# Tuning an antibody against a PRD domain-containing protein

The target was a PRD domain-containing protein from Carnobacteriaceae, and the sequence used may represent just one domain of it. The binding site was largely helical, with neighbouring loops, and mixed hydrophobic patches with charged residues.

Target sequence: MIQEKLAVLKNSQVIDDEAYNYSQDAIEYLKKRKLIEQDDEADVFITHLAMATARQQTDEVIASVDESIKNEIQQSEHYEKAVDVWNELKQLAPTKFGSGEEGYFLLHLVTMMQTNG

Starting antibody Fv: VH: QVQLVQSGAEVKKPGASVKVSCRASGYINPFVFISWVRQAPGQGLEWMGWIVLNNGGTDYSQKLQGRVTMTTDTSTNTVYMELRTLQSDDTAVYYCARLDDWLYPGDDDSDMDVWGQGTTVTVSS VL: DVVMTQSPLSLPVTLGQPASISCRSSQSLRDSNGYDNLNWFQQGPGQSPRRLIYKGTNRASGVPDRFSGSGSGTDFTLKISRVEAEDVGVYYCMQERLLRYTFGGGTKVEIK

Co-folded model of the target and the binder:
């Protein structure tokens, strides 16, 4: 699933090699951290990461995650781990992300951990 | 409010090509997928492919691969769909649409669909 | 390719009565966040299609609450709790789990 999606996005030129390689590195990081066992368990997060990385080459401004959703994920038992994971993943990133994008990354990471936990 | 406005109806002979335009009026996120969907008379909807307005990235349905080409003109916020080697069973209404932004599941406004009015293409001998 | 199968192909209904349309996919549409990537569209006579339901169960903006989506994985249902005259037309499910979208064959709803 996710590998097919990444191949389509790369072959269609929606994402470049940097976004593709970052997405692959993120998958391997999540497996190394034992947050996932199979690539497809991070399908939504990785798809979003790939597209957000490609978007940083545009003037597109991303609206912040809704405040009620933000408060809900901050109350998750997974929140502190999601923040730690994101802080490590952004060190691998080929670009810098705005706070709006980071809010969505945290949402997807918390949701992934809830679904897999 | 964003609208998708398409070019007018076309009558073509078998073997010809058709190029349909679709212009976005109003604000549209340039990094979203614009799909082309066609509907033969009395038939269902058929997805043909998508193009990203910002960078011209494309993917086509396997059935139409090799016959369809989609392009963009970012200066006018316009996408084009060209279908070559037309046959009578290509007679259809052709729609452009922003169907979904599956990349932001928590953003309901980005999930709203927008459809063009449709362009009738008739292929007859 | 993901194959989408709708039933029935034609659905004559009585005004004010419920209606139910089925859609099956050849593969699971469930994503890693637990959402089903299934949409329902409505196309009135002579009109462009319009989305009713996204992510399996969520009503699009402005869609009356008599429309509801249910099901999960590979089996999905669109329900109209009380059919009104404006509900005539053709209804389509569409998968968006993969980057290549697939429509169901359609269900024509008409007043009998």
């Amino acid at each position: 699933m996710i590998q097919e999606k990444l191949a389509v996005l790369k072959n269609s030129q929606v994402i470049d090699d940097e976004a593709y390689n970052y997405s692959q590195d993120a998958i391997e990081y999540l497996k190394k951290r034992k947050l996932i066992e199979q690539d497809d368990e991070a399908d939504v997060f990785i798809t979003h990461l790939a597209m957000a990385t490609a978007r940083q080459q545009t003037d597109e401004v991303i609206a912040s995650v809704d405040e009620s959703i933000k408060n809900e994920i901050q109350q998750s038992e997974h929140y502190e781990k999601a923040v730690d994971v994101w802080n490590e993943l952004k060190q691998l990133a080929p670009t810098k992300f705005g706070s709006g994008e980071e809010g969505y990354f945290l949402l997807h990471l918390v949701t992934m951990m809830q679904t897999n936990g | 409010q964003v609208q998708l406005v398409q070019s007018g109806a076309e009558v073509k002979k078998p073997g010809a090509s058709v190029k349909v335009s679709c212009r976005a009026s109003g604000y549209i996120n340039p990094f979203v997928f614009i799909s082309w969907v066609r509907q033969a008379p009395g038939q269902g909807l058929e997805w043909m492919g998508w193009i990203v307005l910002n960078n011209g990235g494309t993917d086509y349905s396997q059935k139409l691969q090799g016959r369809v080409t989609m392009t963009t003109d970012t200066s006018t916020n316009t996408v084009y769909m060209e279908l070559r080697t037309l046959q009578s069973d290509d007679t259809a209404v052709y729609y452009c649409a922003r169907l979904d932004d599956w990349l932001y599941p928590g953003d309901d406004d980005s999930d709203m669909d927008v459809w063009g009015q449709g362009t009738t293409v008739t292929v007859s001998s | 390719d993901v194959v989408m199968t709708q039933s029935p192909l034609s659905l004559p209904v009585t005004l004010g009565q419920p209606a139910s349309i089925s859609c099956r996919s050849s593969q699971s549409l469930r994503d890693s966040n637990g959402y089903d990537n299934l949409n329902w569209f409505q196309q009135g006579p002579g009109q462009s299609p319009r989305r009713l339901i996204y992510k399996g169960t969520n009503r699009a903006s402005g869609v009356p609450d008599r429309f509801s989506g249910s099901g999960s994985g590979t089996d999905f249902t669109l329900k109209i709790s009380r059919v009104e005259a404006e509900d005539v037309g053709v209804y389509y499910c569409m998968q968006e789990r993969l980057l290549r979208y697939t429509f169901g064959g359609g269900t024509k709803v008409e007043i009998k």

All structures and outcomes described here were computed, and none was measured at the bench. Antibody residues carry H: or L: for the heavy or light chain and are numbered sequentially along each chain. Residues without a prefix belong to the target. Each variant was compared with the working design, meaning the best one up to that point.

## 1. H:N55D

Incorporating H:N55D was predicted to reduce affinity. In CDR-H2, the asparagine had hydrogen-bonded to the backbone of V14, whereas aspartate only grazed that residue. Aspartate lacks the amide's hydrogen-bond donor, which probably explained the lost bond. Farther away, the salt bridge between L:R97 and D43 also disappeared, although CDR-L1 gained some contacts. The starting antibody remained the working design.

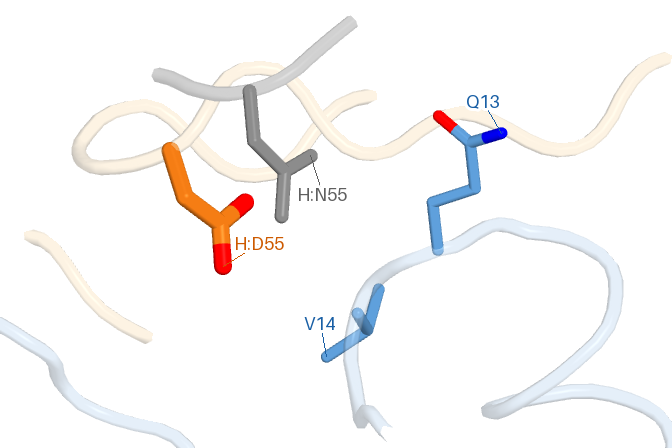
H:N55D beside Q13 and V14, with the old side chain in gray, the new one in orange and target residues in blue. Dashes in these pictures mark polar contacts in a single prediction; only those that persist from model to model count as bonds in the text.

## 2. H:F33V

Carrying H:F33V, the binder was expected to attach about as firmly as before. The CDR-H1 phenylalanine had rested against M51, while the shorter valine made no lasting target contact. The CDR-H2 region lost contacts with S12 and V14, but H:D59 met V8, H:W102 met L9, and the H:L103 backbone bonded to R55. These gains may have offset the losses. The swap was not kept.

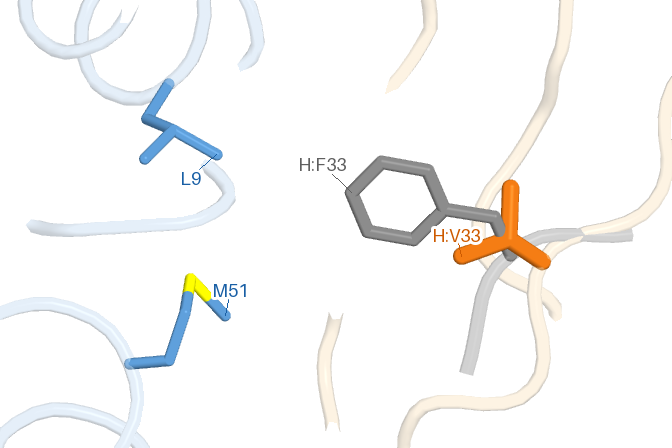
H:F33V with target residues L9 and M51.

## 3. L:S32G

L:S32G pushed predicted binding upward. The CDR-L1 serine had leaned on E41 and hydrogen-bonded to the backbone of D43 and V44, yet glycine merely brushed D40, E41 and T115. Those contacts did not explain the gain. Glycine's small size and backbone freedom may have let the loop settle more comfortably, and a repulsive approach between L:R97 and K5 also vanished in this model. This variant became the working design.

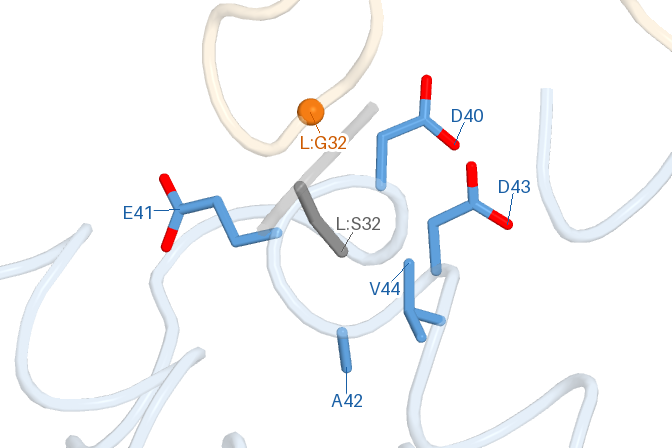
L:S32G alongside the target stretch from D40 to V44.

## 4. L:G32L

Compared with the working design, L:G32L was predicted to reduce affinity sharply. Glycine had sat lightly near D40, E41 and T115, and leucine, for all its bulk, only skimmed M1 and D40. A large hydrophobic group probably suited this acidic edge poorly, consistent with glycine faring best here, serine next and leucine last. Glycine stayed.

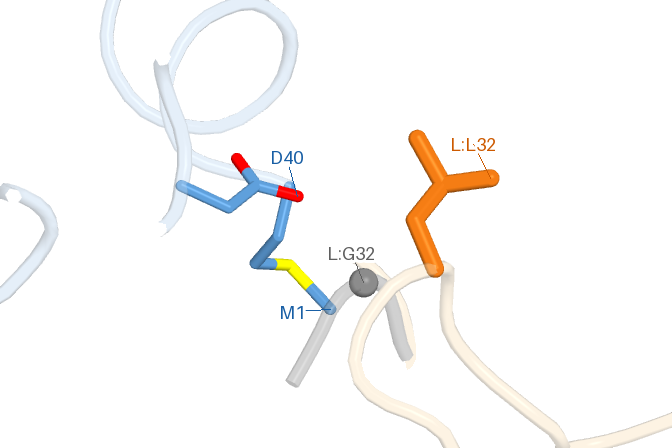
L:G32L near M1 and D40, with the previous binder superimposed on the new pose.

## 5. H:T58P

H:T58P seemed to hurt modelled binding. The CDR-H2 threonine had formed a main-chain hydrogen bond with the backbone of S12, and proline left only a faint contact there. Proline has no backbone amide hydrogen and restricts the chain's shape, either of which could have broken the pairing. Nearby, H:W50 lost its contact with S12, while H:V52 and H:N55 let go of V14. The swap was dropped.

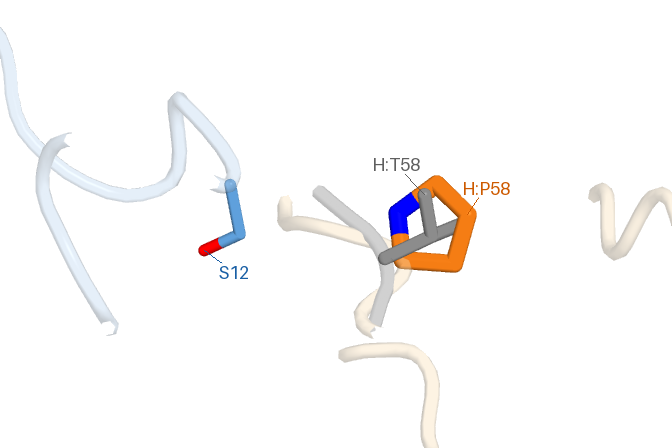
H:T58P next to target residue S12.

## 6. H:T58N

Introducing H:T58N was predicted to leave affinity essentially unaltered. Asparagine preserved the same backbone bond to S12 that threonine had made. Because that bond used main-chain atoms, exchanging one small polar side chain for another probably mattered little. The working design kept threonine.

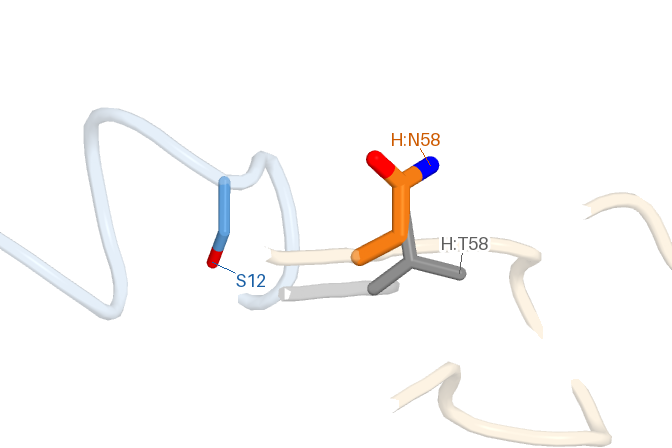
H:T58N with target residue S12.

## 7. L:L98Q

With L:L98Q, the antibody was expected to hold the target with similar firmness. The CDR-L3 leucine had lain against M1 and E4. Glutamine retained the M1 contact and hydrogen-bonded to E4, and a few contacts appeared elsewhere. A new hydrogen bond can bring little when both partners must give up water to form it, which may have been the case here. Leucine was retained.

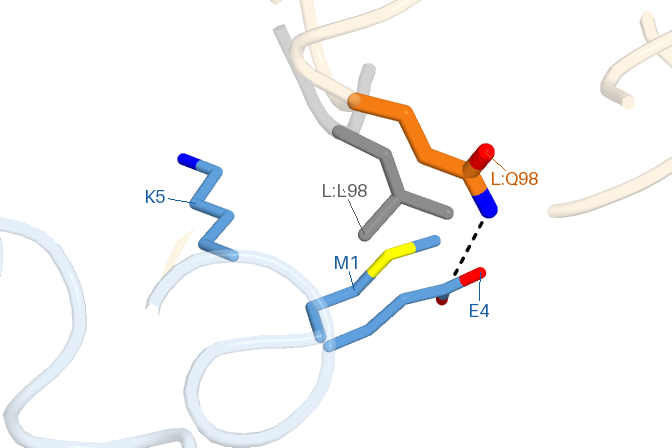
L:L98Q among M1, E4 and K5.

## 8. H:P30S

H:P30S moved computed binding neither clearly up nor down. The CDR-H1 proline had rested on E60, in a target loop, and serine scarcely reached it. Contact between a small nonpolar ring and a flexible charged residue probably contributed little. The working design was unchanged.

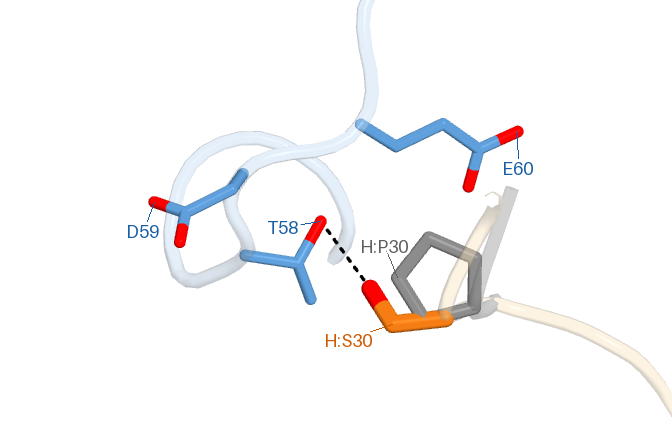
H:P30S near target residues T58, D59 and E60, with the previous binder overlaid on the new pose.

## 9. H:T58A

Relative to the working design, H:T58A was predicted to enhance affinity. Alanine made the same backbone bond to S12 as threonine, so the contacts offered no explanation. One reading of all the swaps here was that the position needed an intact backbone pairing, which proline disrupted, and accommodated a plain methyl group more easily than threonine or asparagine. H:T58A joined L:S32G in the working design.

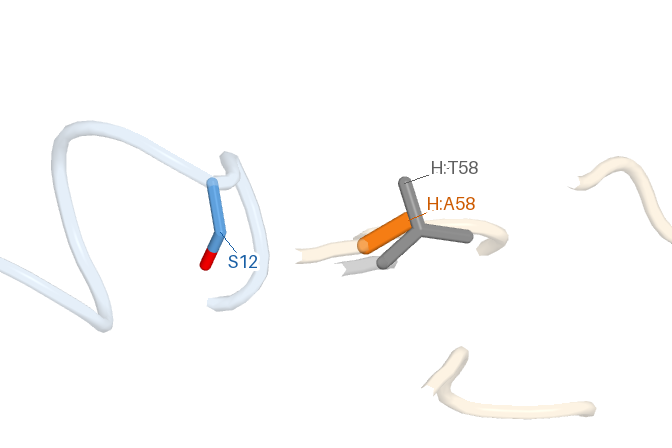
H:T58A beside target residue S12.

## 10. H:I28L

H:I28L seemed not to matter for predicted binding. Isoleucine at this CDR-H1 position had no persistent target contact, and its isomer leucine only just reached E60, suggesting a peripheral role. The salt bridge from L:R97 to D43 was lost without an evident penalty. The swap was not carried forward.

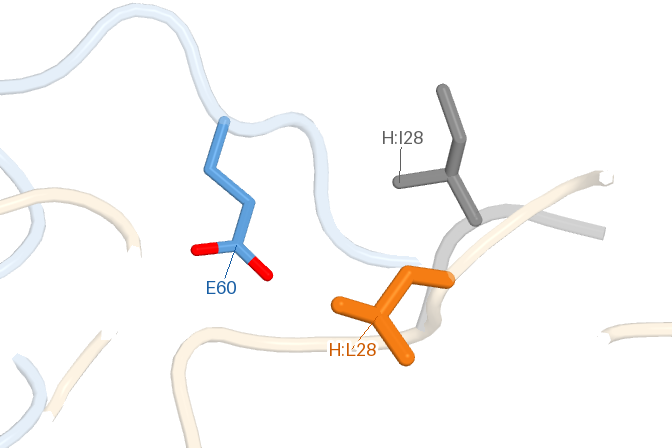
H:I28L near target residue E60.

## 11. L:D31K

Incorporating L:D31K was predicted to lower affinity. The CDR-L1 aspartate had sat against V44, whereas lysine found no stable partner. CDR-H3 contacts shifted too, with H:L103 trading its packing against H48 and M51 for target Y104. A positive charge might look attractive near acidic D43, but the longer side chain apparently could not take advantage of it. Aspartate stayed.

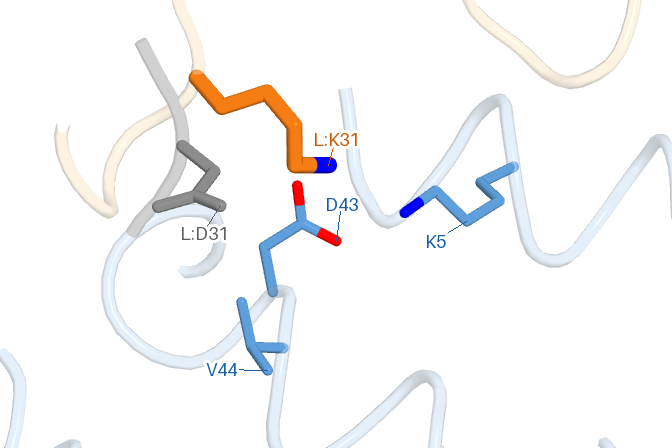
L:D31K with K5, D43 and V44.

## 12. L:L98V

Bearing L:L98V, the binder was expected to attach with much the same strength. Valine touched M1 as leucine had, while elsewhere L:N33 gained a bond to the M112 backbone and H:F31 lost contact with M51. Together with the glutamine variant, this suggested a tolerant position where quite different side chains could reach M1. The swap was set aside.

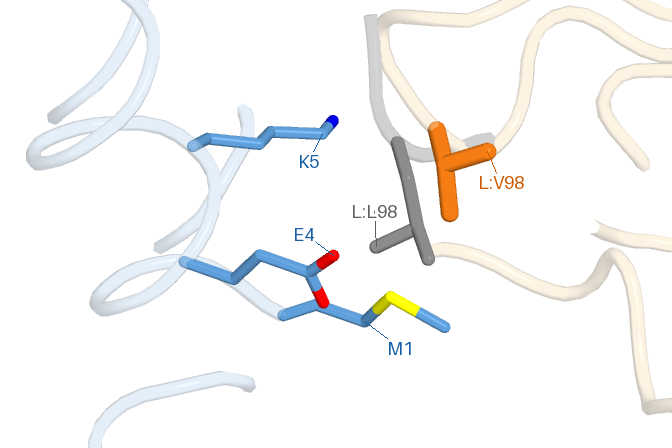
L:L98V beside M1, E4 and K5.

## 13. L:N33Y

L:N33Y drove modelled binding upward. The CDR-L1 asparagine had contacted V44 and T111, with its backbone bonded to T115. Tyrosine kept these interactions, extended the packing to F45 and M112, and hydrogen-bonded to the F45 backbone and to both the backbone and side chain of H108. Its ring probably filled a largely hydrophobic space between helices while its hydroxyl reached polar partners.

CDR-H3 contacts rearranged as well, with H:L103 again leaving H48 and M51 for target Y104. Since that shift also accompanied L:D31K, it was unlikely to explain either outcome alone. L:N33Y entered the working design.

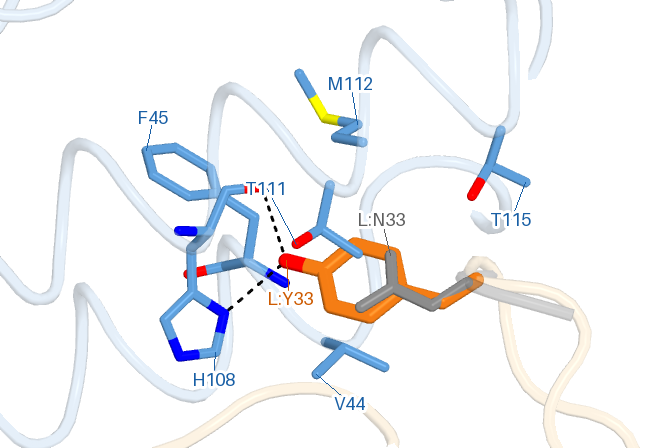
L:N33Y among V44, F45, H108, T111, M112 and T115.

## 14. H:P105N

Against the working design, H:P105N was predicted to roughly preserve affinity. The CDR-H3 proline had nestled against L107, H108 and T111, while asparagine made only glancing contact with L107. Neighbouring H:L103 lost its bond to H108, and H:Y104 lost packing against I69 and target Y104. The contacts did not reveal why these losses cost so little. Proline was kept.

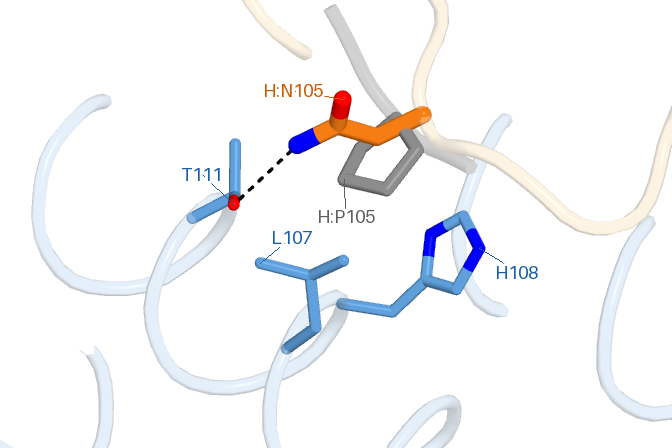
H:P105N with L107, H108 and T111.

## The resulting design

The best design combined L:S32G+H:T58A+L:N33Y. It was predicted to bind far better than the starting antibody, and its interface was modelled with confidence.

Final sequence: VH: QVQLVQSGAEVKKPGASVKVSCRASGYINPFVFISWVRQAPGQGLEWMGWIVLNNGGADYSQKLQGRVTMTTDTSTNTVYMELRTLQSDDTAVYYCARLDDWLYPGDDDSDMDVWGQGTTVTVSS VL: DVVMTQSPLSLPVTLGQPASISCRSSQSLRDGYGYDNLNWFQQGPGQSPRRLIYKGTNRASGVPDRFSGSGSGTDFTLKISRVEAEDVGVYYCMQERLLRYTFGGGTKVEIK

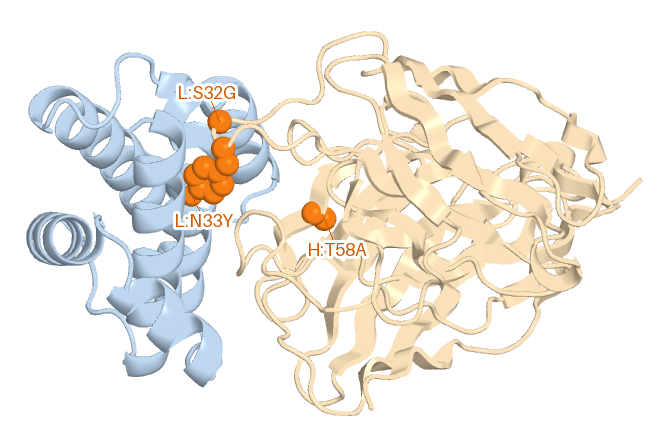
The whole final complex, with the target in pale blue, the binder in pale orange and the side chains changed from the start as orange spheres.

## What this target wanted from a binder

In CDR-L1, the predictions favored tyrosine at L:33, offering a ring and a polar tip to the patch around V44, F45, H108 and M112. They preferred glycine at L:32 and aspartate over lysine at L:31. In CDR-H2, they favored an amide at H:55 for the V14 backbone and a small alanine at H:58, with its backbone paired to S12.

The modelled interface also rested on aromatic and aliphatic residues: H:F31 and H:W50 around V14, H:W102 on M51, H:L103 and H:Y104 around target Y104, and L:L99 against K5, V8 and L9. These were never swapped, so their ideal side chains remained unknown. H:28, H:30, H:33, H:105 and L:98 tolerated the swaps tried without a clear gain.

The predictions argued against aspartate at H:55, proline at H:58, lysine at L:31 and, most strongly, a bulky hydrophobic residue such as leucine at L:32.